The target, an HTH marR-type domain-containing protein: MRRRMLAQLEPWGITPHHARALRCIGETDRARLRDVADRLRIAARSATEVVDALQEKGLVTREPDPLDRRATLVSPTEDGRRLVEAIDAARAERNAEFFGALTAQDRATLHRILGSLPVE

The starting design, an antibody Fv: VH: QVQLVQSGAEVKKPGASVKVSCKAFGYTFTKSPIHWVRQAPGQGLEWVGWIDPENGYTRYAQKFQGRVTMTRDTSISTAYMELSRLRSDDTAVYYCARQNYSLRLALDSWGQGTMVTVSS VL: DIQMTQSPSSVSASVGDRVTIACQASQYIVAFLNWYQQRPGKAPQLLIYAADSLYSGVPSRFSGSGSGTDFTLTINSLQPEDFATYYCQQIGILPATFGGGTKLEIK

This is the structural model for those sequences.
Amino acid sequence: MRRRMLAQLEPWGITPHHARALRCIGETDRARLRDVADRLRIAARSATEVVDALQEKGLVTREPDPLDRRATLVSPTEDGRRLVEAIDAARAERNAEFFGALTAQDRATLHRILGSLPVE
Amino acid sequence: QVQLVQSGAEVKKPGASVKVSCKAFGYTFTKSPIHWVRQAPGQGLEWVGWIDPENGYTRYAQKFQGRVTMTRDTSISTAYMELSRLRSDDTAVYYCARQNYSLRLALDSWGQGTMVTVSS
Amino acid sequence: DIQMTQSPSSVSASVGDRVTIACQASQYIVAFLNWYQQRPGKAPQLLIYAADSLYSGVPSRFSGSGSGTDFTLTINSLQPEDFATYYCQQIGILPATFGGGTKLEIK
Repeated sequence: MRRRMLAQLEPWGITPHHARALRCIGETDRARLRDVADRLRIAARSATEVVDALQEKGLVTREPDPLDRRATLVSPTEDGRRLVEAIDAARAERNAEFFGALTAQDRATLHRILGSLPVE
Repeated sequence: QVQLVQSGAEVKKPGASVKVSCKAFGYTFTKSPIHWVRQAPGQGLEWVGWIDPENGYTRYAQKFQGRVTMTRDTSISTAYMELSRLRSDDTAVYYCARQNYSLRLALDSWGQGTMVTVSS
Repeated sequence: DIQMTQSPSSVSASVGDRVTIACQASQYIVAFLNWYQQRPGKAPQLLIYAADSLYSGVPSRFSGSGSGTDFTLTINSLQPEDFATYYCQQIGILPATFGGGTKLEIK
């Protein structure tokens, strides 16, 4: 069900691709634009365009790196953080609904699969 | 200065349609969504819908779905709201308002309002 | 749809009083909540955005607080021009619903 995630993006007029980028930026404190491009696995120009769109919407800010004037640092604004929080809350609610809909057999199967994964 | 100027008051019979215009000044029209909000006499504010002028995407409140159409003409920086199959309880002042992304989606500029009166 | 419940629906107060207006959302909305002032015969005007941020030109006697589902507008030391109707609005999820309004009257 993508309605809740789309509904939270709708007032901002941004795409799921923009939202993925915003999350990436929020996970890294003062990320370089190049690092954002690498983590998203997109061209540097595409990363610039996505960050431009997010900045136009007031969800991120840019600043020059004071130690390397050729680098640009990108950070979420408070609105950007709040939007990521809203998306995460909706995702967690969907996960709870999904697991609540599983049969006992499905839950037992999932439990066995998760128990076989490496802990470290 | 940002300004929204609406078309004049309308008197309509039940079953008719009305089309209200909202002309924008002082900002880039395509960069900010336009919301439509109505207020019946002595009542509170009611959200009708919005339009993103860049791409024409709209969303309407469910009670108006099927009766309201929001459009825009970017060449003259004007948004329109058309409400069909009018009823007496559609009598209200209809406002357009600009959503400002820099102010966390807030509606920071409002038109002067257009009174629509529906009477037999 | 998210319902916004605003209380009280009206309040009488004197110049210099402190007034608190409450707004409750039917579900969690983070902090994408706005407050508007409307004088009779006029369009609404923005006071507070993002729950607690003061709009440019709005006097500092206005403040907003809250997050999640419970939000508050406070007016410290009421002035004669503050007698108006106040609305909250959530805008985090469309439709962008309004509270029912609070009419603030001079005692």

The site on the target is mostly helical and has three parts: a stretch from Ala7 to Trp12, a helix end running from Gln55 into a loop at Gly58, and a helix face from Asp79 to Ala89. Target Pro11, Trp12 and Leu83 offer nonpolar surface, while Glu10, Glu56, Lys57, Asp79, Arg82 and Glu85 supply charges.

Residues are numbered sequentially along each chain. Each step edits the incumbent, the best design so far, and is judged against it. All structures and binding outcomes here are a computer model's predictions, and none is measured.

## Step 1: Heavy-chain Tyr57

In CDR-H2, heavy-chain Tyr57 lies against target Glu10 and hydrogen-bonds to it. What does Tyr57→Asn do?

Predicted binding is about the same, and the incumbent stays. The variant has no reliable modelled arrangement, so it is unclear whether asparagine takes over the hydrogen bond or the contact simply matters little.

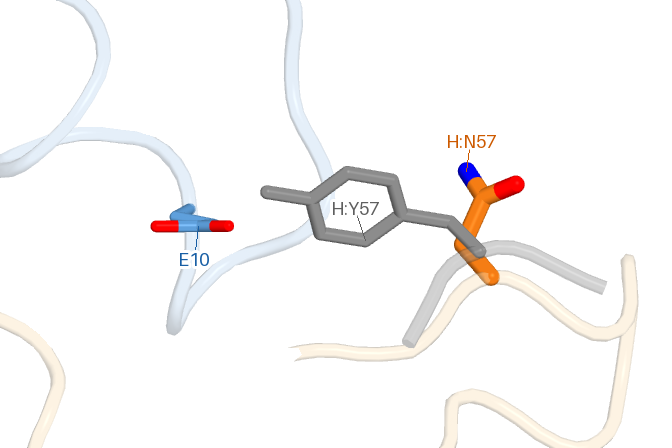
Heavy-chain Tyr57→Asn, with the old side chain in gray, the new one in orange and target Glu10 in blue. Each close-up shows one of several predicted models, with close polar atoms joined by dashes; the discussion ignores those that don't recur across predictions.

## Step 2: Heavy-chain Trp50

Heavy-chain Trp50 also rests on target Glu10. How does Trp50→Asn fare?

The variant is predicted to bind more weakly and is set aside. Its contacts are uncertain, but a small amide probably cannot cover the glutamate's carbon chain as the broad indole ring does.

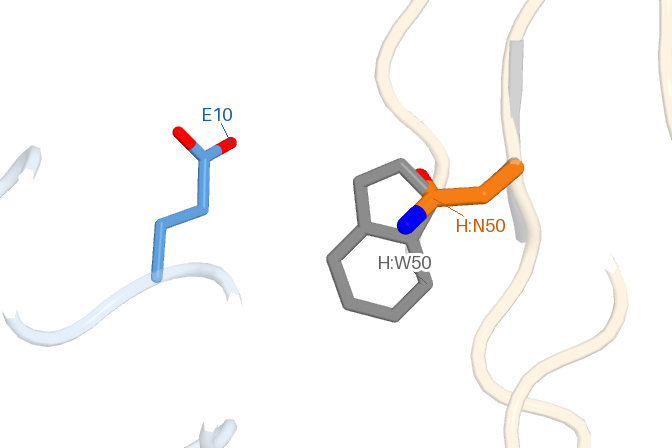
Heavy-chain Trp50→Asn beside target Glu10.

## Step 3: Valine at heavy-chain 105

Heavy-chain Leu105, in CDR-H3, nestles against target Pro11 and Trp12. What follows from Leu105→Val?

The model predicts weaker binding, so leucine stays. Where valine would sit is unresolved. It is nonpolar too, but shorter and branched nearer the backbone, and it may fall short of the two target rings.

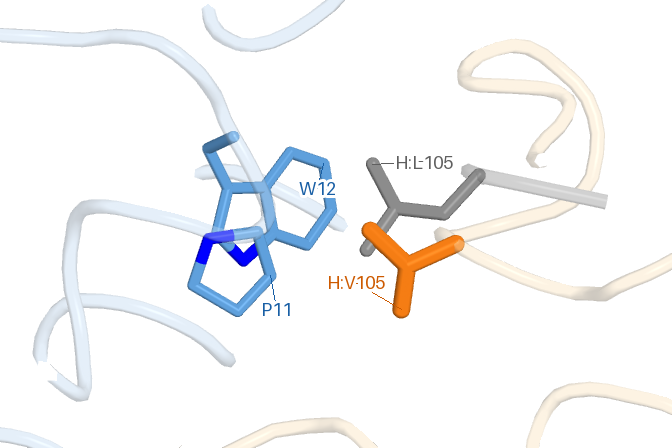
Heavy-chain Leu105→Val with target Pro11 and Trp12.

## Step 4: Lysine at heavy-chain 105

Heavy-chain Leu105→Lys puts a longer, charged side chain where leucine meets target Pro11 and Trp12. How does binding respond?

This design is also expected to bind more weakly and is dropped. No dependable structure emerges, though a plausible cost is that lysine's charge must shed water beside a nonpolar patch.

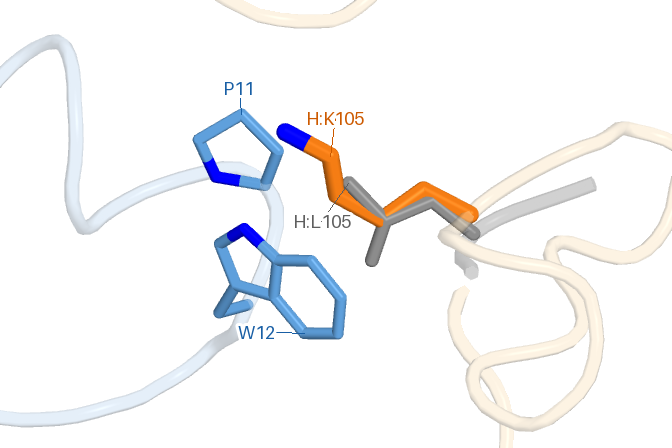
Heavy-chain Leu105→Lys with target Pro11 and Trp12.

## Step 5: Tryptophan at heavy-chain 105

Aromatic rings often stack on proline and tryptophan. What happens when heavy-chain Leu105→Trp replaces the leucine touching target Pro11 and Trp12?

Predicted binding weakens, and the incumbent stands. The model cannot settle the geometry, but the indole may be too bulky. With smaller, charged and larger replacements all losing, the position seems to suit leucine's shape as well as its nonpolar character.

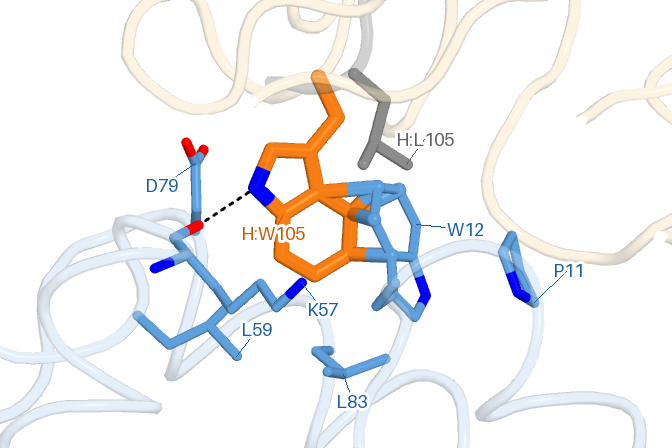
Heavy-chain Leu105→Trp among target Pro11, Trp12, Lys57, Leu59, Asp79 and Leu83.

## Step 6: Valine at light-chain 94

From CDR-L3, light-chain Leu94 contacts target Glu10 and Pro11. What is the effect of Leu94→Val?

The edited Fv is predicted to bind more weakly and is not kept. Its contacts cannot be read with confidence; the shorter side chain may give up some of leucine's packing.

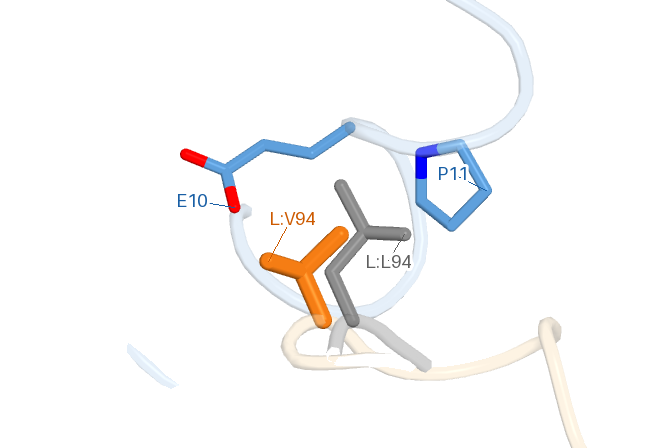
Light-chain Leu94→Val beside target Glu10 and Pro11.

## Step 7: Heavy-chain Tyr101

Heavy-chain Tyr101 lies against target Trp12 and Lys57 and hydrogen-bonds to the lysine. Where does Tyr101→Ile leave the design?

It is modelled as binding more weakly, so tyrosine remains. The new arrangement is uncertain. Isoleucine has neither a flat ring nor a hydroxyl, and either absence could account for the loss.

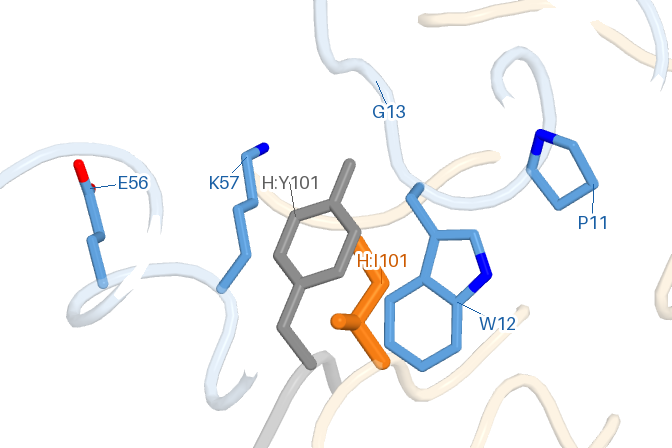
Heavy-chain Tyr101→Ile with target Pro11, Trp12, Gly13, Glu56 and Lys57.

## Step 8: Arginine at light-chain 94

Light-chain Leu94→Arg brings a positive charge to the position that touches target Glu10 and Pro11. How does it compare with leucine?

Weaker binding is predicted, and leucine is retained. A salt bridge to target Glu10 is conceivable, but there is no trustworthy structure to support one. Taken with the valine result, this suggests that well-fitted nonpolar packing is what counts here.

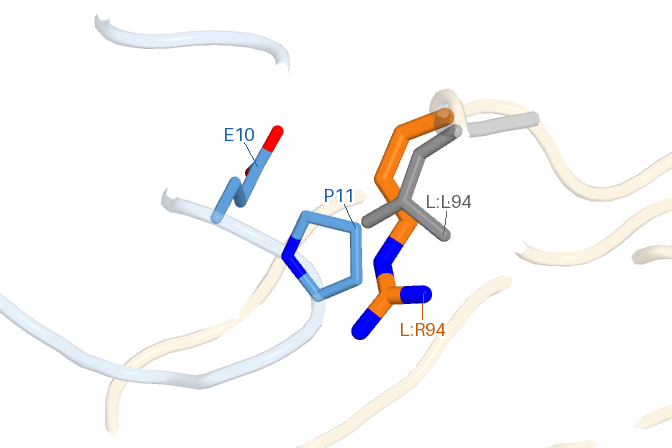
Light-chain Leu94→Arg beside target Glu10 and Pro11.

## Step 9: Lysine at heavy-chain 104

Heavy-chain Arg104 touches target Asp79 and forms a salt bridge with it. What does Arg104→Lys change?

Predicted binding is essentially unchanged, and the incumbent keeps its place. Lysine's contacts are undetermined. Both residues are long and positive and may behave alike, so the comparison says little about the value of the charge itself.

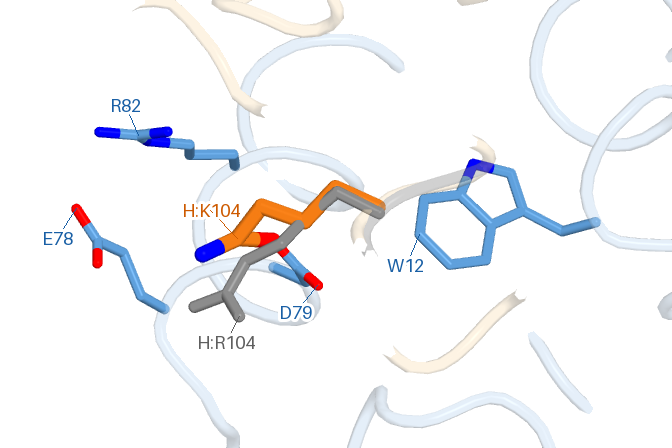
Heavy-chain Arg104→Lys with target Trp12, Glu78, Asp79 and Arg82.

## Step 10: Heavy-chain Ser102

Heavy-chain Ser102 sits in CDR-H3 without any consistent contact with the target. What comes of Ser102→Phe?

The variant is predicted to bind far more tightly and becomes the incumbent. The ring settles against target Glu56 and Gly58, while heavy-chain Lys31 stops packing against that glutamate. Glycine has no side chain and leaves its backbone accessible, so the gain probably comes from covering surface that serine could not reach.

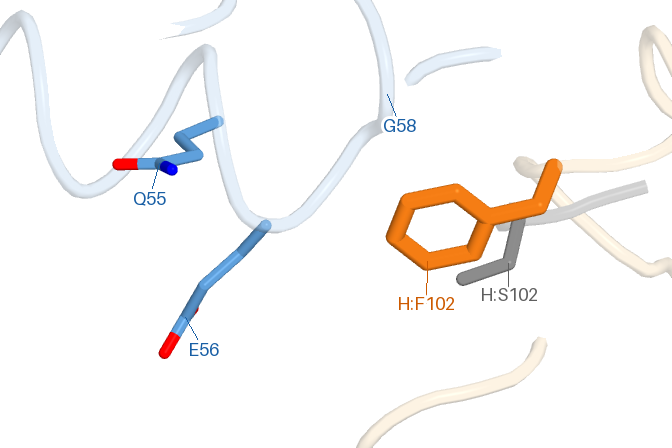
Heavy-chain Ser102→Phe with target Gln55, Glu56 and Gly58.

## Step 11: Light-chain Gly92

Light-chain Gly92, in CDR-L3, only grazes target Ala7, Gln8 and Pro11. What does adding a side chain through Gly92→Val do?

The design is predicted to bind far more weakly, and glycine stays. Valine makes the same marginal contacts. Elsewhere, heavy-chain Lys31 regains its packing against target Glu56, light-chain Ile93 reaches target Ala7, and heavy-chain Arg104 no longer rests on target Arg82. These shifts do not explain so large a loss. The loop may need a backbone shape or a close fit that glycine allows.

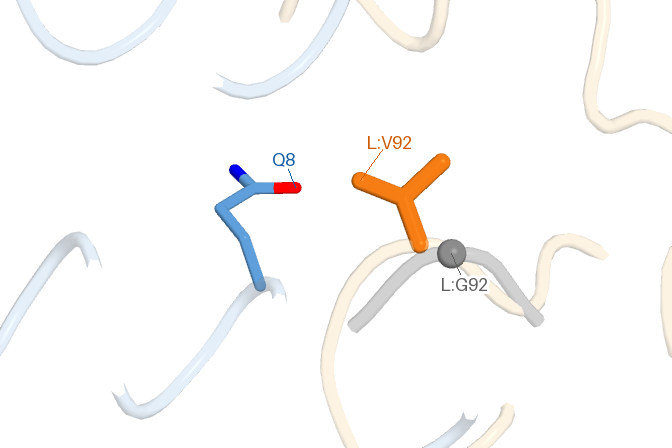
Light-chain Gly92→Val near target Gln8.

## Step 12: Heavy-chain 105 with Phe102 present

The incumbent now carries heavy-chain Phe102, and heavy-chain Leu105 still meets target Pro11 and Trp12. How does Leu105→Trp fare in this setting?

Computed binding is far weaker than the incumbent's, and the edit is discarded. Again the model offers no firm arrangement. The likely reading is that the nearby phenylalanine does nothing to make room for an indole.

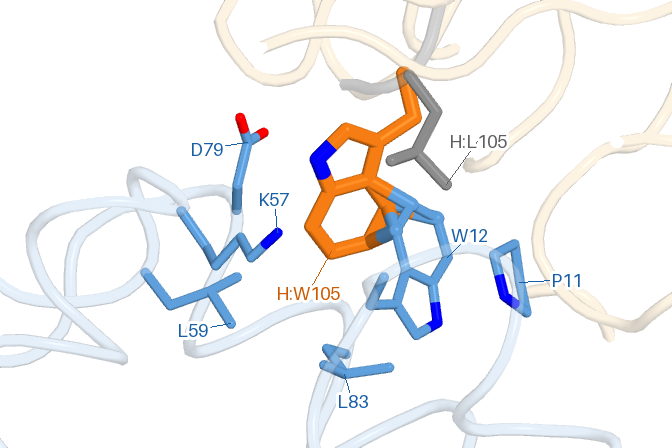
Heavy-chain Leu105→Trp with target Pro11, Trp12, Lys57, Leu59, Asp79 and Leu83.

## Step 13: Light-chain Phe32

In CDR-L1, light-chain Phe32 touches target Trp12, Arg82 and Leu83, spanning two parts of the site. What results from Phe32→Ile?

The Fv is expected to bind more weakly, so phenylalanine is kept. Isoleucine finds no lasting contact with the target. Light-chain Tyr28 also loses its hydrogen bond to target Glu85 and its packing against Ala89, and heavy-chain Arg104 comes away from target Arg82. The ring appears to help seat its neighbours along that helix.

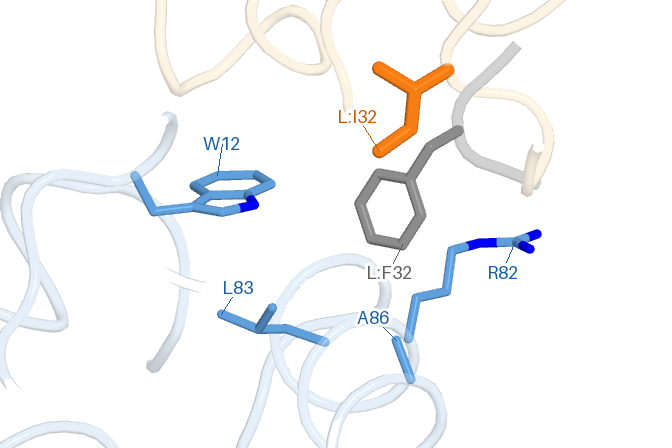
Light-chain Phe32→Ile with target Trp12, Arg82, Leu83 and Ala86.

## Step 14: Light-chain Tyr28

Light-chain Tyr28 hydrogen-bonds to target Glu85 and leans on Ala89. What happens when Tyr28→Phe removes its hydroxyl?

The two designs are predicted to bind about equally, and the incumbent stays. Phenylalanine keeps the contact with target Ala89 and loses the hydrogen bond. That bond seems to add little, perhaps because water can satisfy the glutamate just as well.

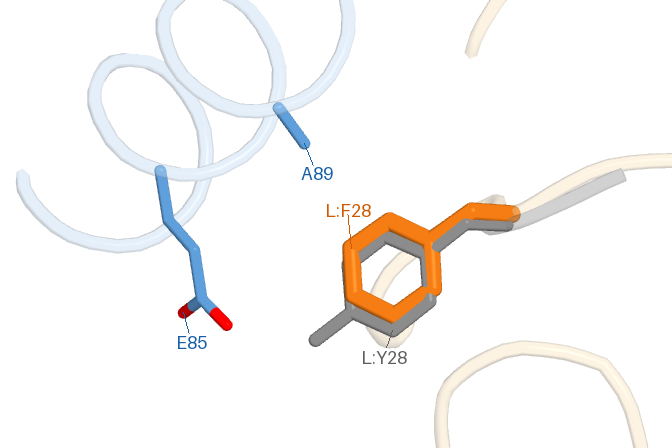
Light-chain Tyr28→Phe beside target Glu85 and Ala89.

## Step 15: Light-chain Ile93

Light-chain Ile93 sits against target Gln8. Does Ile93→Val, which removes one carbon, make a difference?

The variant is predicted to bind more tightly and takes over as the incumbent. Although smaller, valine touches target Ala7 as well as Gln8. Trimming the side chain may let CDR-L3 fit more snugly against the helix.

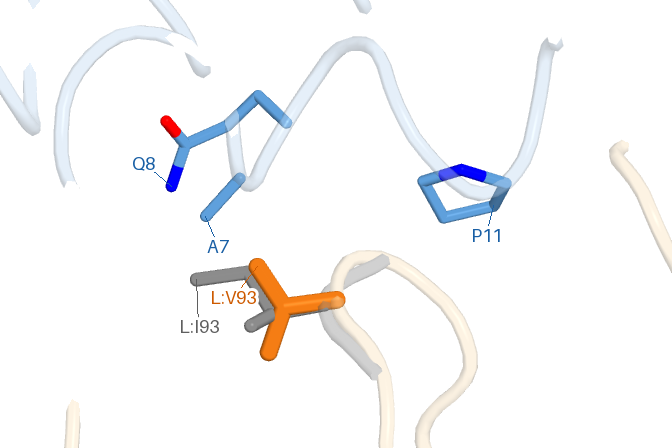
Light-chain Ile93→Val with target Ala7, Gln8 and Pro11.

## Step 16: Serine at heavy-chain 104

In the incumbent, heavy-chain Arg104 contacts target Asp79 and Arg82, forming a salt bridge with the first and lying near the positive charge of the second. What is the net effect of Arg104→Ser?

Tighter binding is predicted, and the edit is carried forward. Serine hydrogen-bonds to target Asp79, a backbone hydrogen bond also joins the two residues, and light-chain Tyr28 gains packing against target Glu85. The likely benefit is keeping a polar link to the aspartate without repulsion from target Arg82. That would fit the unchanged result for lysine, which kept the charge, although it was tried on an earlier incumbent.

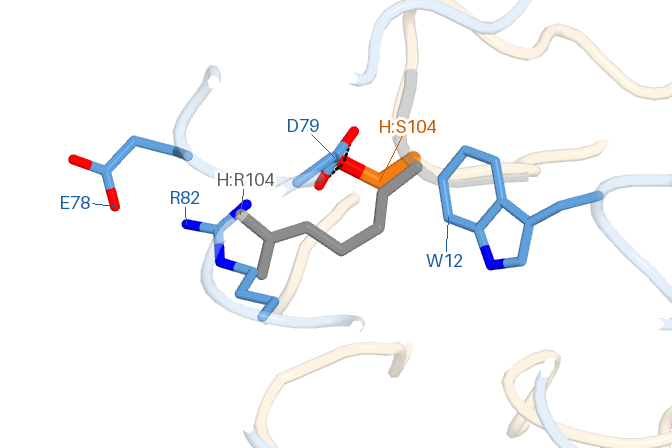
Heavy-chain Arg104→Ser with target Trp12, Glu78, Asp79 and Arg82.

## The resulting design

The best design overall combines heavy-chain Ser102→Phe/Arg104→Ser with light-chain Ile93→Val, and is predicted to bind far more tightly than the start. The model is confident of its interface.

Its sequence: VH: QVQLVQSGAEVKKPGASVKVSCKAFGYTFTKSPIHWVRQAPGQGLEWVGWIDPENGYTRYAQKFQGRVTMTRDTSISTAYMELSRLRSDDTAVYYCARQNYFLSLALDSWGQGTMVTVSS VL: DIQMTQSPSSVSASVGDRVTIACQASQYIVAFLNWYQQRPGKAPQLLIYAADSLYSGVPSRFSGSGSGTDFTLTINSLQPEDFATYYCQQIGVLPATFGGGTKLEIK

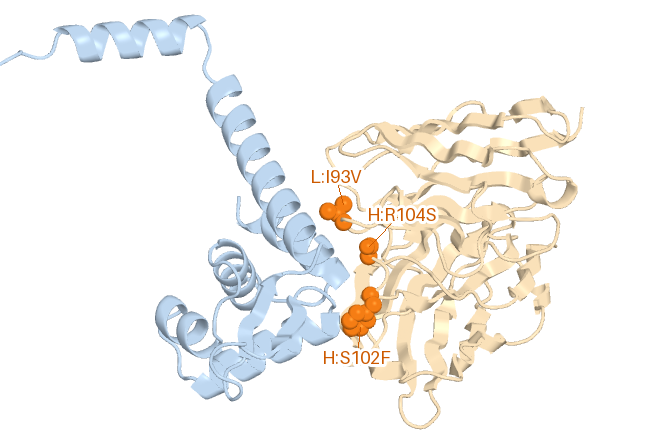
The whole final complex, with the target in pale blue, the binder in pale orange and the side chains that differ from the start as orange spheres.

## What this target wants

The predictions favor closely fitted packing around target Glu10, Pro11 and Trp12. It comes from leucines at heavy-chain 105 and light-chain 94, together with the rings of heavy-chain Trp50, heavy-chain Tyr101 and light-chain Phe32.

Around that core, they favor phenylalanine at heavy-chain 102 to cover target Glu56 and Gly58, a compact valine at light-chain 93 against target Ala7 and Gln8, and a small, neutral hydrogen-bonding residue at heavy-chain 104 facing target Asp79. Heavy-chain 57 tolerates asparagine, and light-chain 28 can do without its hydroxyl.

The predictions argue against replacing the core rings with smaller side chains, shortening or charging either leucine, and putting tryptophan at heavy-chain 105. They also favor leaving light-chain Gly92 without a side chain and keeping a long, positive residue away from target Arg82, even at the price of a salt bridge.